# A two-helix minibinder on a phosphoribosyltransferase domain

The surface this binder covers runs from the target's N-terminal helix, across a largely hydrophobic helical patch, to an exposed strand edge and a tyrosine just beyond it. The target is a phosphoribosyltransferase domain-containing protein from the FCB group of bacteria, and the binder is a 65-residue pair of helices.

Target sequence: MKEKFISYKEVKKYIKNIGEAIISSKWKPDLIISVNRGGCVPGIYLSHLLDINHEVLIPSKNKITDNSSYVKNIMEKHKNILIIDDINDSGNTMKVISEIYSKFLNKLKFAVLIDNKSSQFKVDFFSYQIDKTVDNSWIVFPWESIDS

Starting binder: DHLAALTPDDRAEFIRLTKAIIATKERQVRELAAMKGDGGEIARLKARYEKTRDALQRLLAKLQQ

The predicted pose of the binder on its target:
Amino acid sequence: MKEKFISYKEVKKYIKNIGEAIISSKWKPDLIISVNRGGCVPGIYLSHLLDINHEVLIPSKNKITDNSSYVKNIMEKHKNILIIDDINDSGNTMKVISEIYSKFLNKLKFAVLIDNKSSQFKVDFFSYQIDKTVDNSWIVFPWESIDS
Amino acid sequence: DHLAALTPDDRAEFIRLTKAIIATKERQVRELAAMKGDGGEIARLKARYEKTRDALQRLLAKLQQ
């Protein structure tokens, strides 16, 4: 599988595009939740850009109570919540989040920098769209060297 | 390494952002430590957040070289 590297300059452009789309939508989040770990840089950058509080969510496949209890308390305190990740690939992560936090779906909107057109999950905001049925390159963001 | 290709201004910004994420994780670890409940579940979640903080501290160290 071929790798496609995304520069930090491109990341900044993508994040700014998300911020502009949110402002244009007239929907104003009062909380940005980054999906760990890929969403952290996009989320904190956008948090500073829009002056909105920031939290990090660690997805739990089968450990709903650990993650959902803590995050549910945070979600109850806020009106409009943006969930942000770096990429919507298969859609599995966002689908799991929407299922766990289904009580709060009227508060939630979802954003990614890069959206795969064939994903099973439709996000509300994205900057760049790919189609993995045509080009199945693995996207590599600048922060993916954290554990190297 | 993509980090080595950063301009000085972009590197400074990435350092600032990484520090802000670390601060968020440290606050969340403190909040988890203060929570009551099934202690094993809270301790496991806290450990996952600490692992993420530690990975971000390693990224910060690379950025500051």
């Amino acid at each position: 599988m071929k790798e496609k590297f995304i520069s930090y300059k491109e990341v900044k452009k993508y994040i700014k595009n998300i911020g502009e789309a949110i402002i244009s939508s007239k929907w104003k989040p009062d909380l940005i939740i980054s999906v760990n770990r890929g969403g952290c840089v996009p989320g904190i950058y956008l948090s500073h850009l829009l002056d909105i509080n920031h939290e990090v969510l660690i997805p739990s496949k089968n450990k709903i109570t650990d993650n959902s209890s803590y995050v549910k308390n945070i979600m109850e305190k806020h009106k409009n919540i943006l969930i942000i990740d770096d990429i919507n690939d298969s859609g599995n992560t966002m689908k799991v989040i929407s299922e766990i936090y289904s009580k709060f779906l009227n508060k939630l909107k979802f954003a990614v920098l890069i959206d795969n057109k064939s994903s099973q999950f439709k996000v509300d905001f994205f900057s760049y769209q790919i189609d993995k049925t045509v080009d199945n390159s693995w996207i590599v963001f600048p922060w993916e060297s954290i554990d190297s | 390494d993509h980090l080595a290709a950063l301009t000085p201004d972009d590197r400074a910004e990435f350092i600032r952002l990484t520090k802000a994420i670390i601060a968020t994780k440290e606050r969340q670890v403190r909040e988890l430590a203060a929570m009551k409940g099934d202690g094993g579940e809270i301790a496991r979640l806290k450990a996952r957040y600490e692992k993420t903080r530690d990975a971000l501290q390693r990224l910060l160290a690379k950025l500051q070289q």

Every structure here, and every gain, loss or tie, is computed rather than measured. Each step makes substitutions in the baseline, meaning the best design so far.

## The N-terminal loop and the polar contacts

Step 1 changes histidine 2 to methionine in the binder's opening loop, where the histidine rests against target Phe5. In the prediction, this seems to hurt binding badly. The variant cannot be placed reliably on the target, so it is only a guess that this position needs a ring or a polar group.

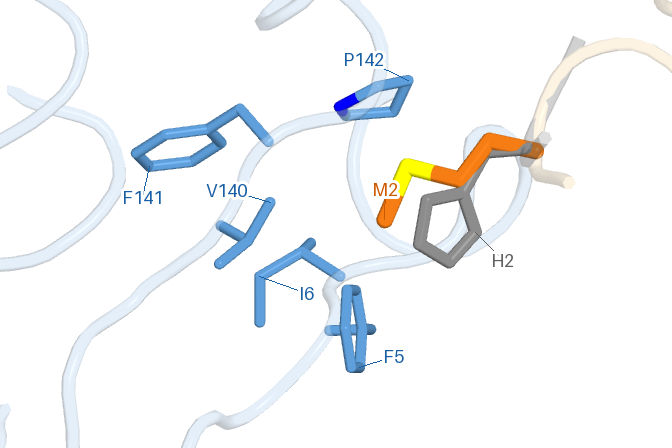
Histidine 2 to methionine near target Phe5 and Pro142, with the old side chain gray, the new one orange and target residues blue. Throughout, dashed lines are the polar contacts of just the one model drawn; a bond that most other predictions lack is treated as absent in the text.

Step 2 takes glutamate 41 to tyrosine and threonine 52 to alanine, both in helix 2. The glutamate sits near the like charge of target Asp66, and the threonine hydrogen-bonds to target Asn36. The takeaway is that predicted binding deteriorates sharply. No dependable pose emerges, and the two effects cannot be separated.

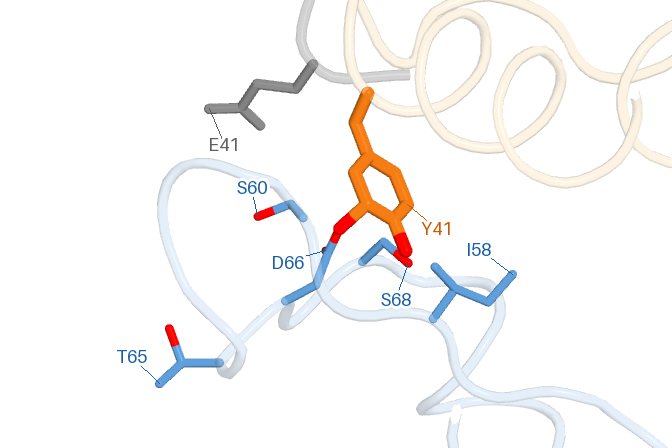
Glutamate 41 to tyrosine beside target Thr65 and Asp66.

Step 3 changes arginine 27 to lysine in helix 1. The arginine forms a salt bridge with target Glu55 and a hydrogen bond to the backbone of target His54. Against the baseline, lysine likely loses on predicted binding, and heavily. Its pose is uncertain, but a single amine may be unable to serve both partners as the guanidinium does.

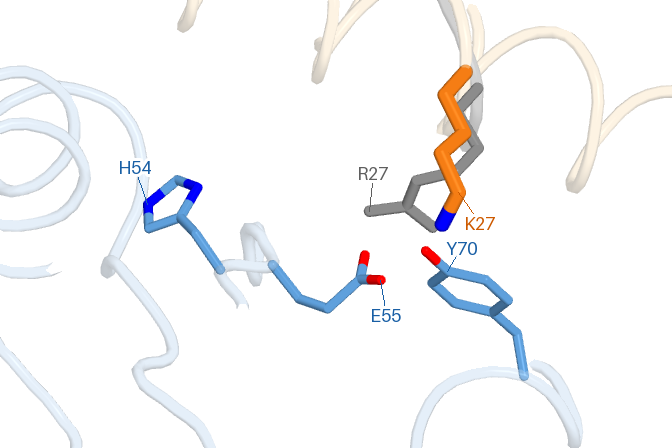
Arginine 27 to lysine with target His54, Glu55 and Tyr70.

Step 4 combines leucine 6 to aspartate, in the loop against target Tyr8, with leucine 17 to phenylalanine, in helix 1 against target Ile44 and Tyr45. This variant is expected to lose a great deal of affinity, leaving the starting design as the baseline. There is no trustworthy complex to inspect. A charge on a hydrophobic contact, an oversized ring, or both could be responsible.

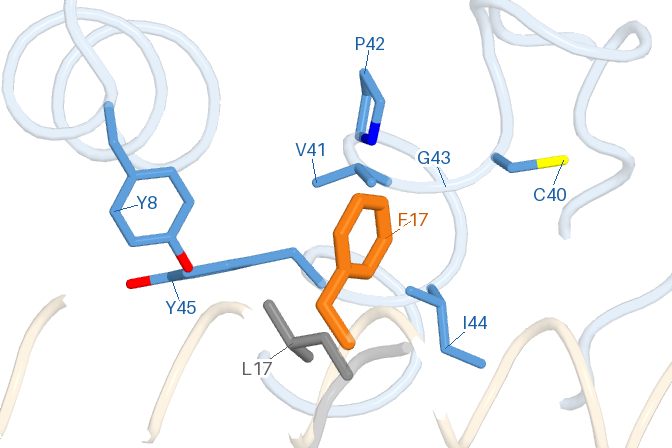
Leucine 17 to phenylalanine, laid onto the earlier design's pose, near target Ile44 and Tyr45.

## Helix 2 and the aromatic patches

Step 5 changes alanine 55 to aspartate in helix 2, where the alanine only grazes target Arg37, Ile146 and Asp147. Computationally, the variant binds far more favorably, and it becomes the baseline. The aspartate itself merely brushes Ile146. Elsewhere, binder Glu13 gains packing on target Tyr8 and binder Thr52 on target Ile58, while binder Glu31 loses its packing on target Tyr70. Attraction to Arg37 is plausible, but the contacts do not explain so large a gain.

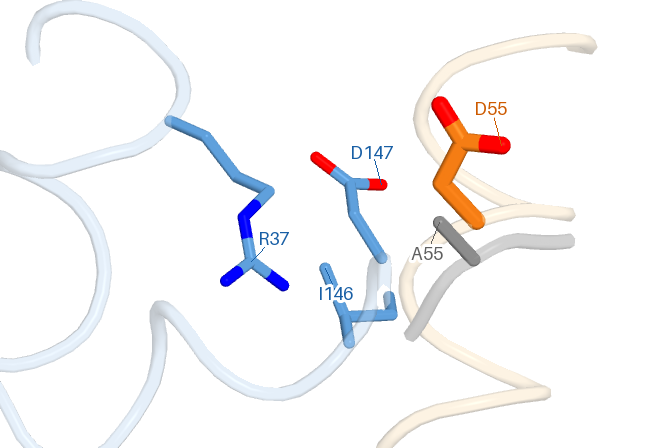
Alanine 55 to aspartate among target Arg37, Ile146 and Asp147.

Step 6 takes histidine 2 to glutamine and, in helix 1, leucine 32 to isoleucine. The histidine lies against target Phe5 and Pro142, the leucine against target Tyr70. With this pair, the modelled binder appears to hold more tightly, and both are carried forward. The new side chains keep those contacts, and Gln2 adds hydrogen bonds to the target backbone at Ile6 and Val140, perhaps fastening the loop. Binder Glu31 also regains its packing on Tyr70. Neither substitution can take the credit alone.

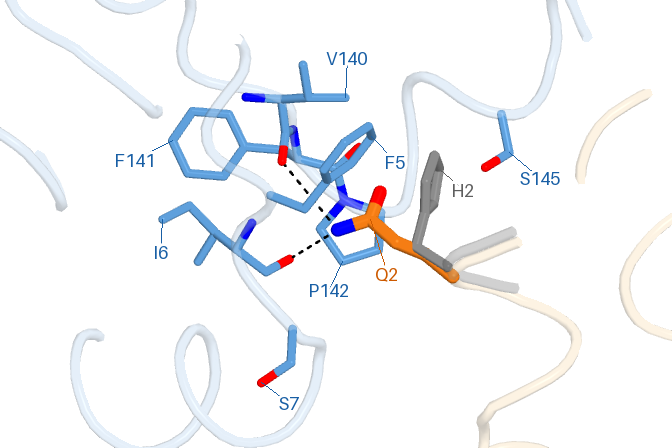
Histidine 2 to glutamine with target Phe5, Ile6, Val140 and Pro142.

Step 7 changes phenylalanine 14 to leucine, at a helix 1 position nestled among target Tyr8, Pro142 and Trp143. This seems not to matter for predicted binding, so the phenylalanine stays. Leucine keeps Tyr8 and trades the others for target Val41, while binder Gln2 loses its bond to target Ile6. One hydrophobic contact apparently compensates for another.

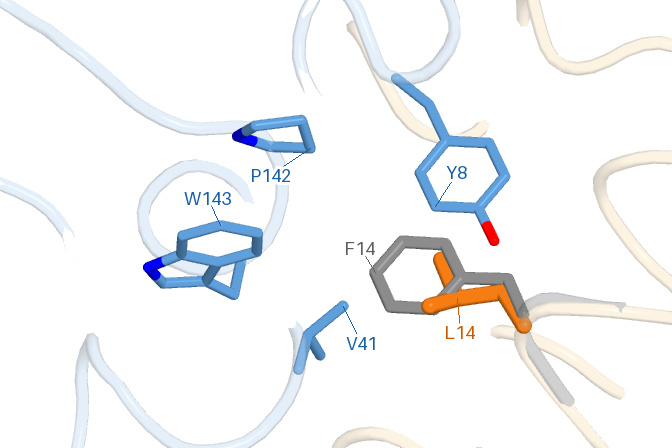
Phenylalanine 14 to leucine among target Tyr8, Val41, Pro142 and Trp143.

## The charged rim and the strand edge

Step 8 pairs arginine 16 to glutamine in helix 1 with glutamate 41 to glutamine in helix 2. The arginine hydrogen-bonds to target His48, and the glutamate just reaches target Asn67. The upshot is that computed binding holds steady, and the baseline stands. Neither glutamine makes a lasting contact, suggesting that the original interactions contribute little.

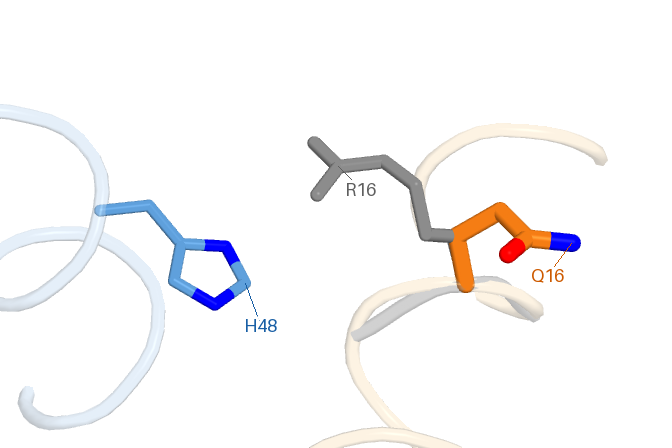
Arginine 16 to glutamine beside target His48.

Step 9 changes aspartate 10 to glutamate and tyrosine 49 to threonine. In helix 1, the aspartate touches target Tyr8 and forms salt bridges with target Lys9 and Lys12. In helix 2, the tyrosine hydrogen-bonds to the target's Val56 backbone and leans on its Ile58 and Tyr70. The pair is predicted to lose to the baseline by a wide margin. Glu10 keeps only Tyr8, Thr49 scarcely reaches Ile58, and binder Thr24 lets go of target His54 and Glu55, although contacts form elsewhere. The lost salt bridges or the loosened strand edge could each account for this.

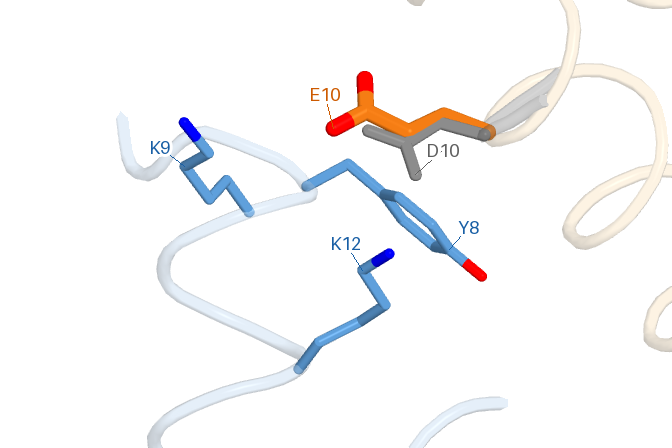
Aspartate 10 to glutamate with target Tyr8, Lys9 and Lys12.

Step 10 takes arginine 58 to serine and lysine 62 to arginine, late in helix 2. Arg58 skims target Ile146, while Lys62 lies against it and bonds to the target backbone there and at Ser145. The variant is expected to keep the baseline's affinity and is not adopted. Ser58 has no stable partner and Arg62 makes only glancing contacts, so those backbone bonds look dispensable.

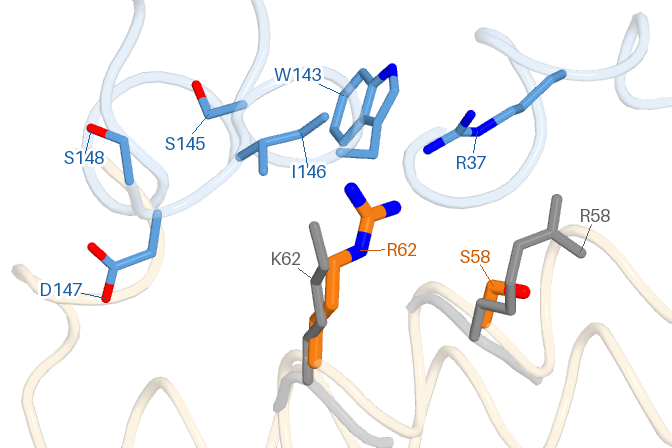
Lysine 62 to arginine and arginine 58 to serine near target Trp143, Ser145 and Ile146.

## The loops and the ends of the helices

Step 11 changes threonine 7 to glutamine in the opening loop, at the fringe of target Lys9. Computationally, the variant binds comparably, and the threonine stays. The glutamine finds no steady partner, as one might expect of a peripheral position.

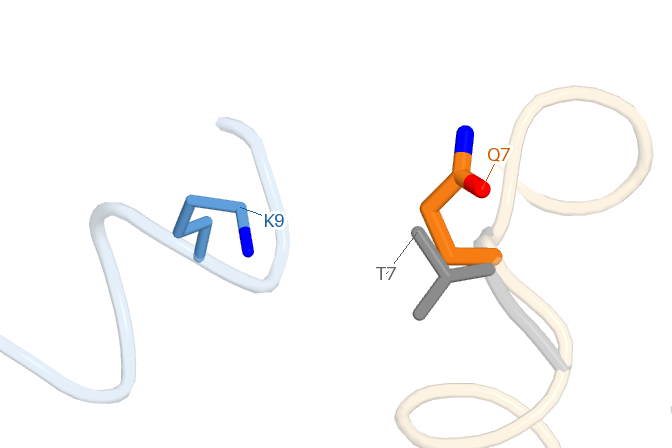
Threonine 7 to glutamine near target Lys9.

Step 12 changes methionine 35 to glutamine in the loop between the helices, where it covers target Tyr70. The modelled binder appears to hold just as tightly, and the baseline is unchanged. Glutamine still lies on the ring, though binder Tyr49 loses its own contact with it. This spot seems to tolerate a polar side chain of similar length.

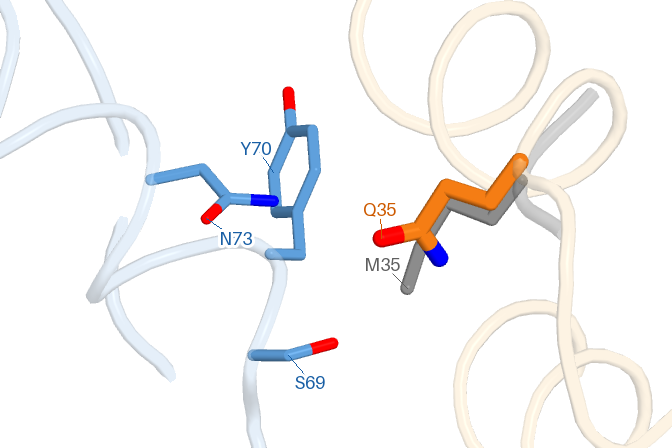
Methionine 35 to glutamine with target Ser69, Tyr70 and Asn73.

Step 13 takes lysine 25 to glutamate and returns isoleucine 32 to leucine, both in helix 1. The lysine bonds to target Asn36 and touches target Val56, and the isoleucine meets target Tyr70. The pair seems to make no difference to predicted binding and is set aside. Glu25 keeps Val56 without the hydrogen bond, Leu32 keeps Tyr70, and binder Tyr49 regains packing on Val56. Packing may matter more than charge at position 25.

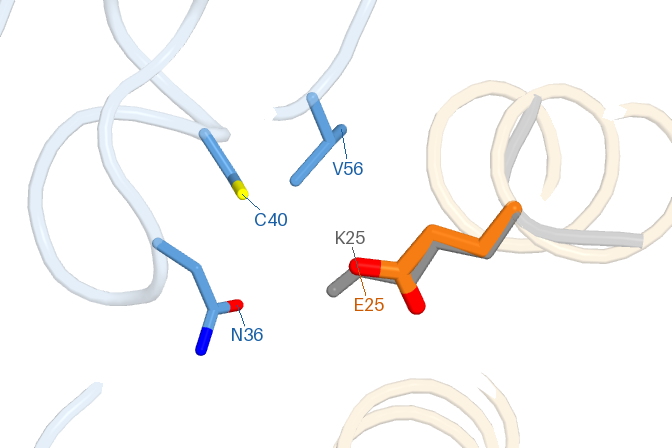
Lysine 25 to glutamate among target Asn36, Cys40 and Val56.

Step 14 returns glutamine 2 to histidine and changes alanine 61 to aspartate in helix 2. The glutamine contacts target Phe5, Pro142 and the nearby backbone, whereas the alanine has no regular partner. The result is that predicted binding holds level, so Gln2 remains. Histidine keeps only Phe5, and Asp61 stays clear of the target. This cautions against crediting the glutamine's hydrogen bonds for step 6.

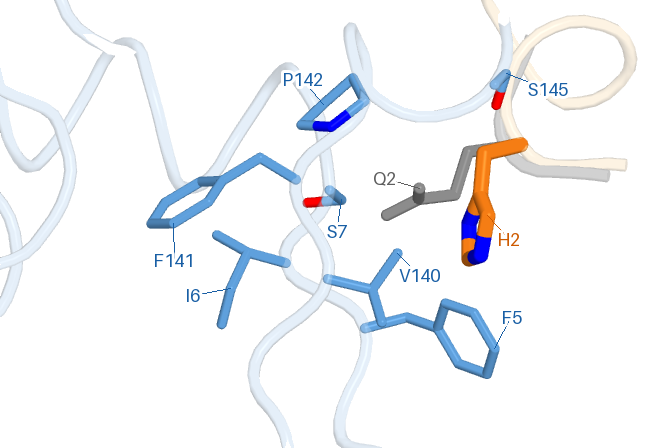
Glutamine 2 to histidine with target Phe5, Ile6, Val140 and Pro142.

## Along the face of helix 2

Step 15 combines arginine 44 to lysine with tyrosine 49 to phenylalanine. The arginine has no persistent contact, while the tyrosine bonds to the target's Val56 backbone and meets its Ile58 and Tyr70. Against the baseline, this variant likely loses on computed binding. Lys44 remains unengaged, and Phe49 touches target Ile58 and Asn67 but gives up the hydrogen bond and Tyr70. The missing hydroxyl is the likelier cause, though it is not tested alone.

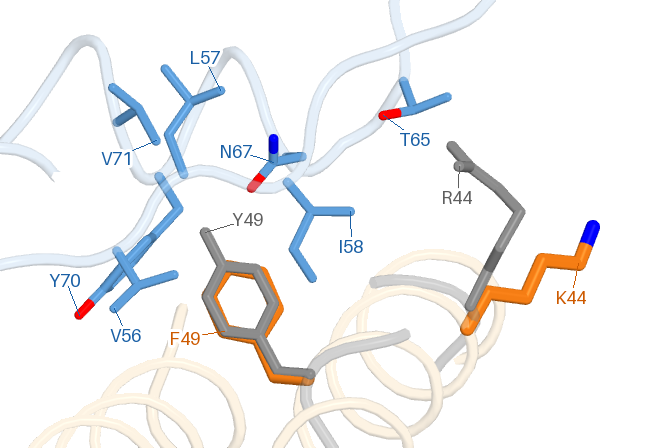
Tyrosine 49 to phenylalanine and arginine 44 to lysine near target Val56, Ile58, Asn67 and Tyr70.

Step 16 changes that same unengaged arginine 44 to serine. The variant is predicted to retain the baseline's affinity and is not carried forward. Serine makes no steady contact either, and this tolerance points further toward position 49 as the cause in step 15.

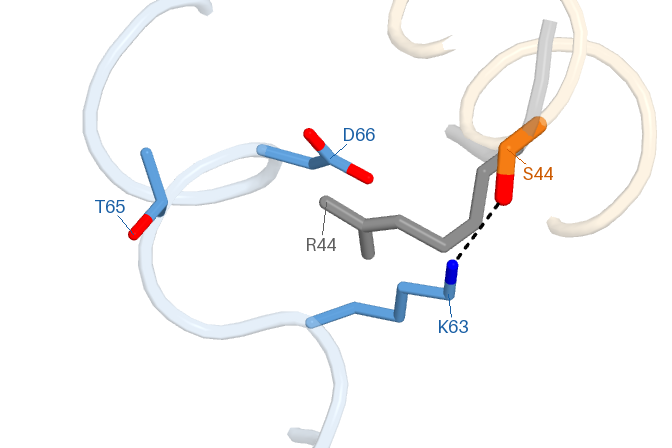
Arginine 44 to serine near target Lys63, Thr65 and Asp66.

Step 17 changes arginine 58 to isoleucine, where the arginine lightly touches target Ile146. Computationally, the two designs bind about equally, so arginine stays. The isoleucine does settle against Ile146, but perhaps the contact is too exposed to add much.

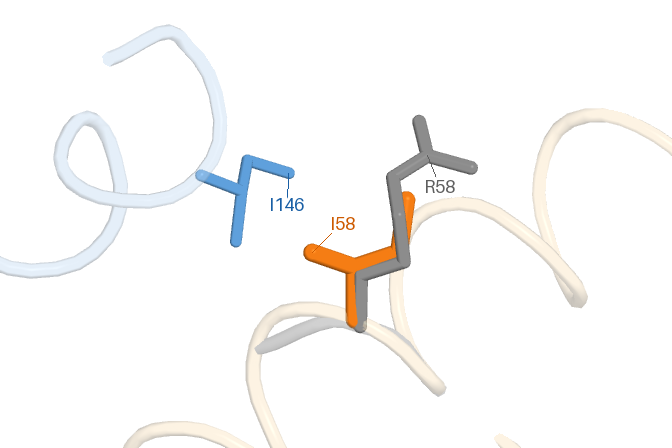
Arginine 58 to isoleucine beside target Ile146.

Step 18 takes alanine 20 to serine in helix 1 and arginine 48 to leucine in helix 2. The alanine sits on target Ile44, and the arginine lies along target Ile58 and bonds to the backbone of target Pro59. The modelled binder appears to bind just as tightly, and the baseline holds. Both new residues preserve the packing, which suggests that the lost hydrogen bond matters little.

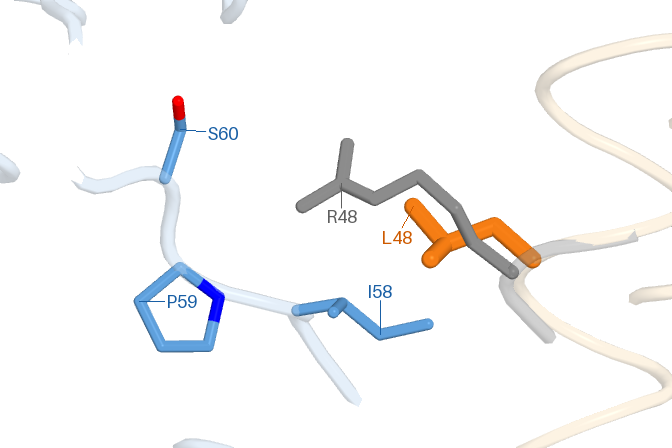
Arginine 48 to leucine with target Ile58, Pro59 and Ser60.

Step 19 changes threonine 52 to alanine and leucine 56 to phenylalanine. The threonine touches target Asn36 and Ile58, and the leucine makes no consistent contact. The pair seems to help predicted binding and becomes the baseline. Ala52 keeps Ile58, while Phe56 reaches target Arg37, Cys40 and Ile146. Binder Asp55 now packs against Arg37 and Ile146 and forms a salt bridge with the arginine, although binder Phe14 loses target Trp143 and binder Arg16 loses target His48. The ring probably fills space that leucine could not, with alanine perhaps making room. Ala52 also appears in step 2, so its surroundings or its partner there may explain that loss.

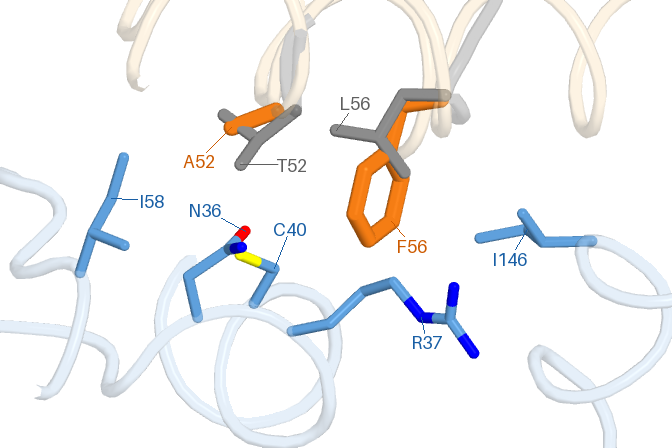
Leucine 56 to phenylalanine and threonine 52 to alanine among target Asn36, Arg37, Cys40, Ile58 and Ile146.

## The interface as a whole

The best design of the series carries Gln2, Ile32, Ala52, Asp55 and Phe56. It ranks far above the start, and its interface is predicted with confidence.

Final binder: DQLAALTPDDRAEFIRLTKAIIATKERQVREIAAMKGDGGEIARLKARYEKARDDFQRLLAKLQQ

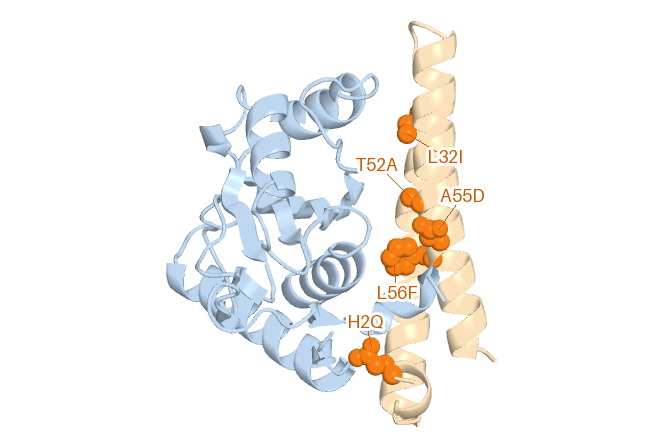
The final complex, with the target pale blue, the binder pale orange and side chains that differ from the start as orange spheres.

The predictions favor a hydrophobic stripe, with binder Leu6, Phe14, Leu17 and Ile21 covering target Tyr8, Val41, Ile44 and Tyr45. Leucine serves about as well at 14. At the target's strand edge, they favor side chains that hydrogen-bond to backbone, notably binder Arg27 and probably Tyr49. Binder Gln28 does likewise but, like Ile21, is never varied. Facing target Arg37 and Ile146, they favor aspartate at 55, the only gain traced to a single substitution, and phenylalanine at 56 together with alanine at 52. Binder position 2 accepts glutamine or histidine, while positions 7, 35, 44 and 58 have some freedom.

The predictions argue against methionine at 2 and lysine at 27. With less certainty, because the substitutions come in pairs, they also discourage replacing Tyr49, lengthening Asp10, putting aspartate at 6, or placing an aromatic ring at 17 or 41.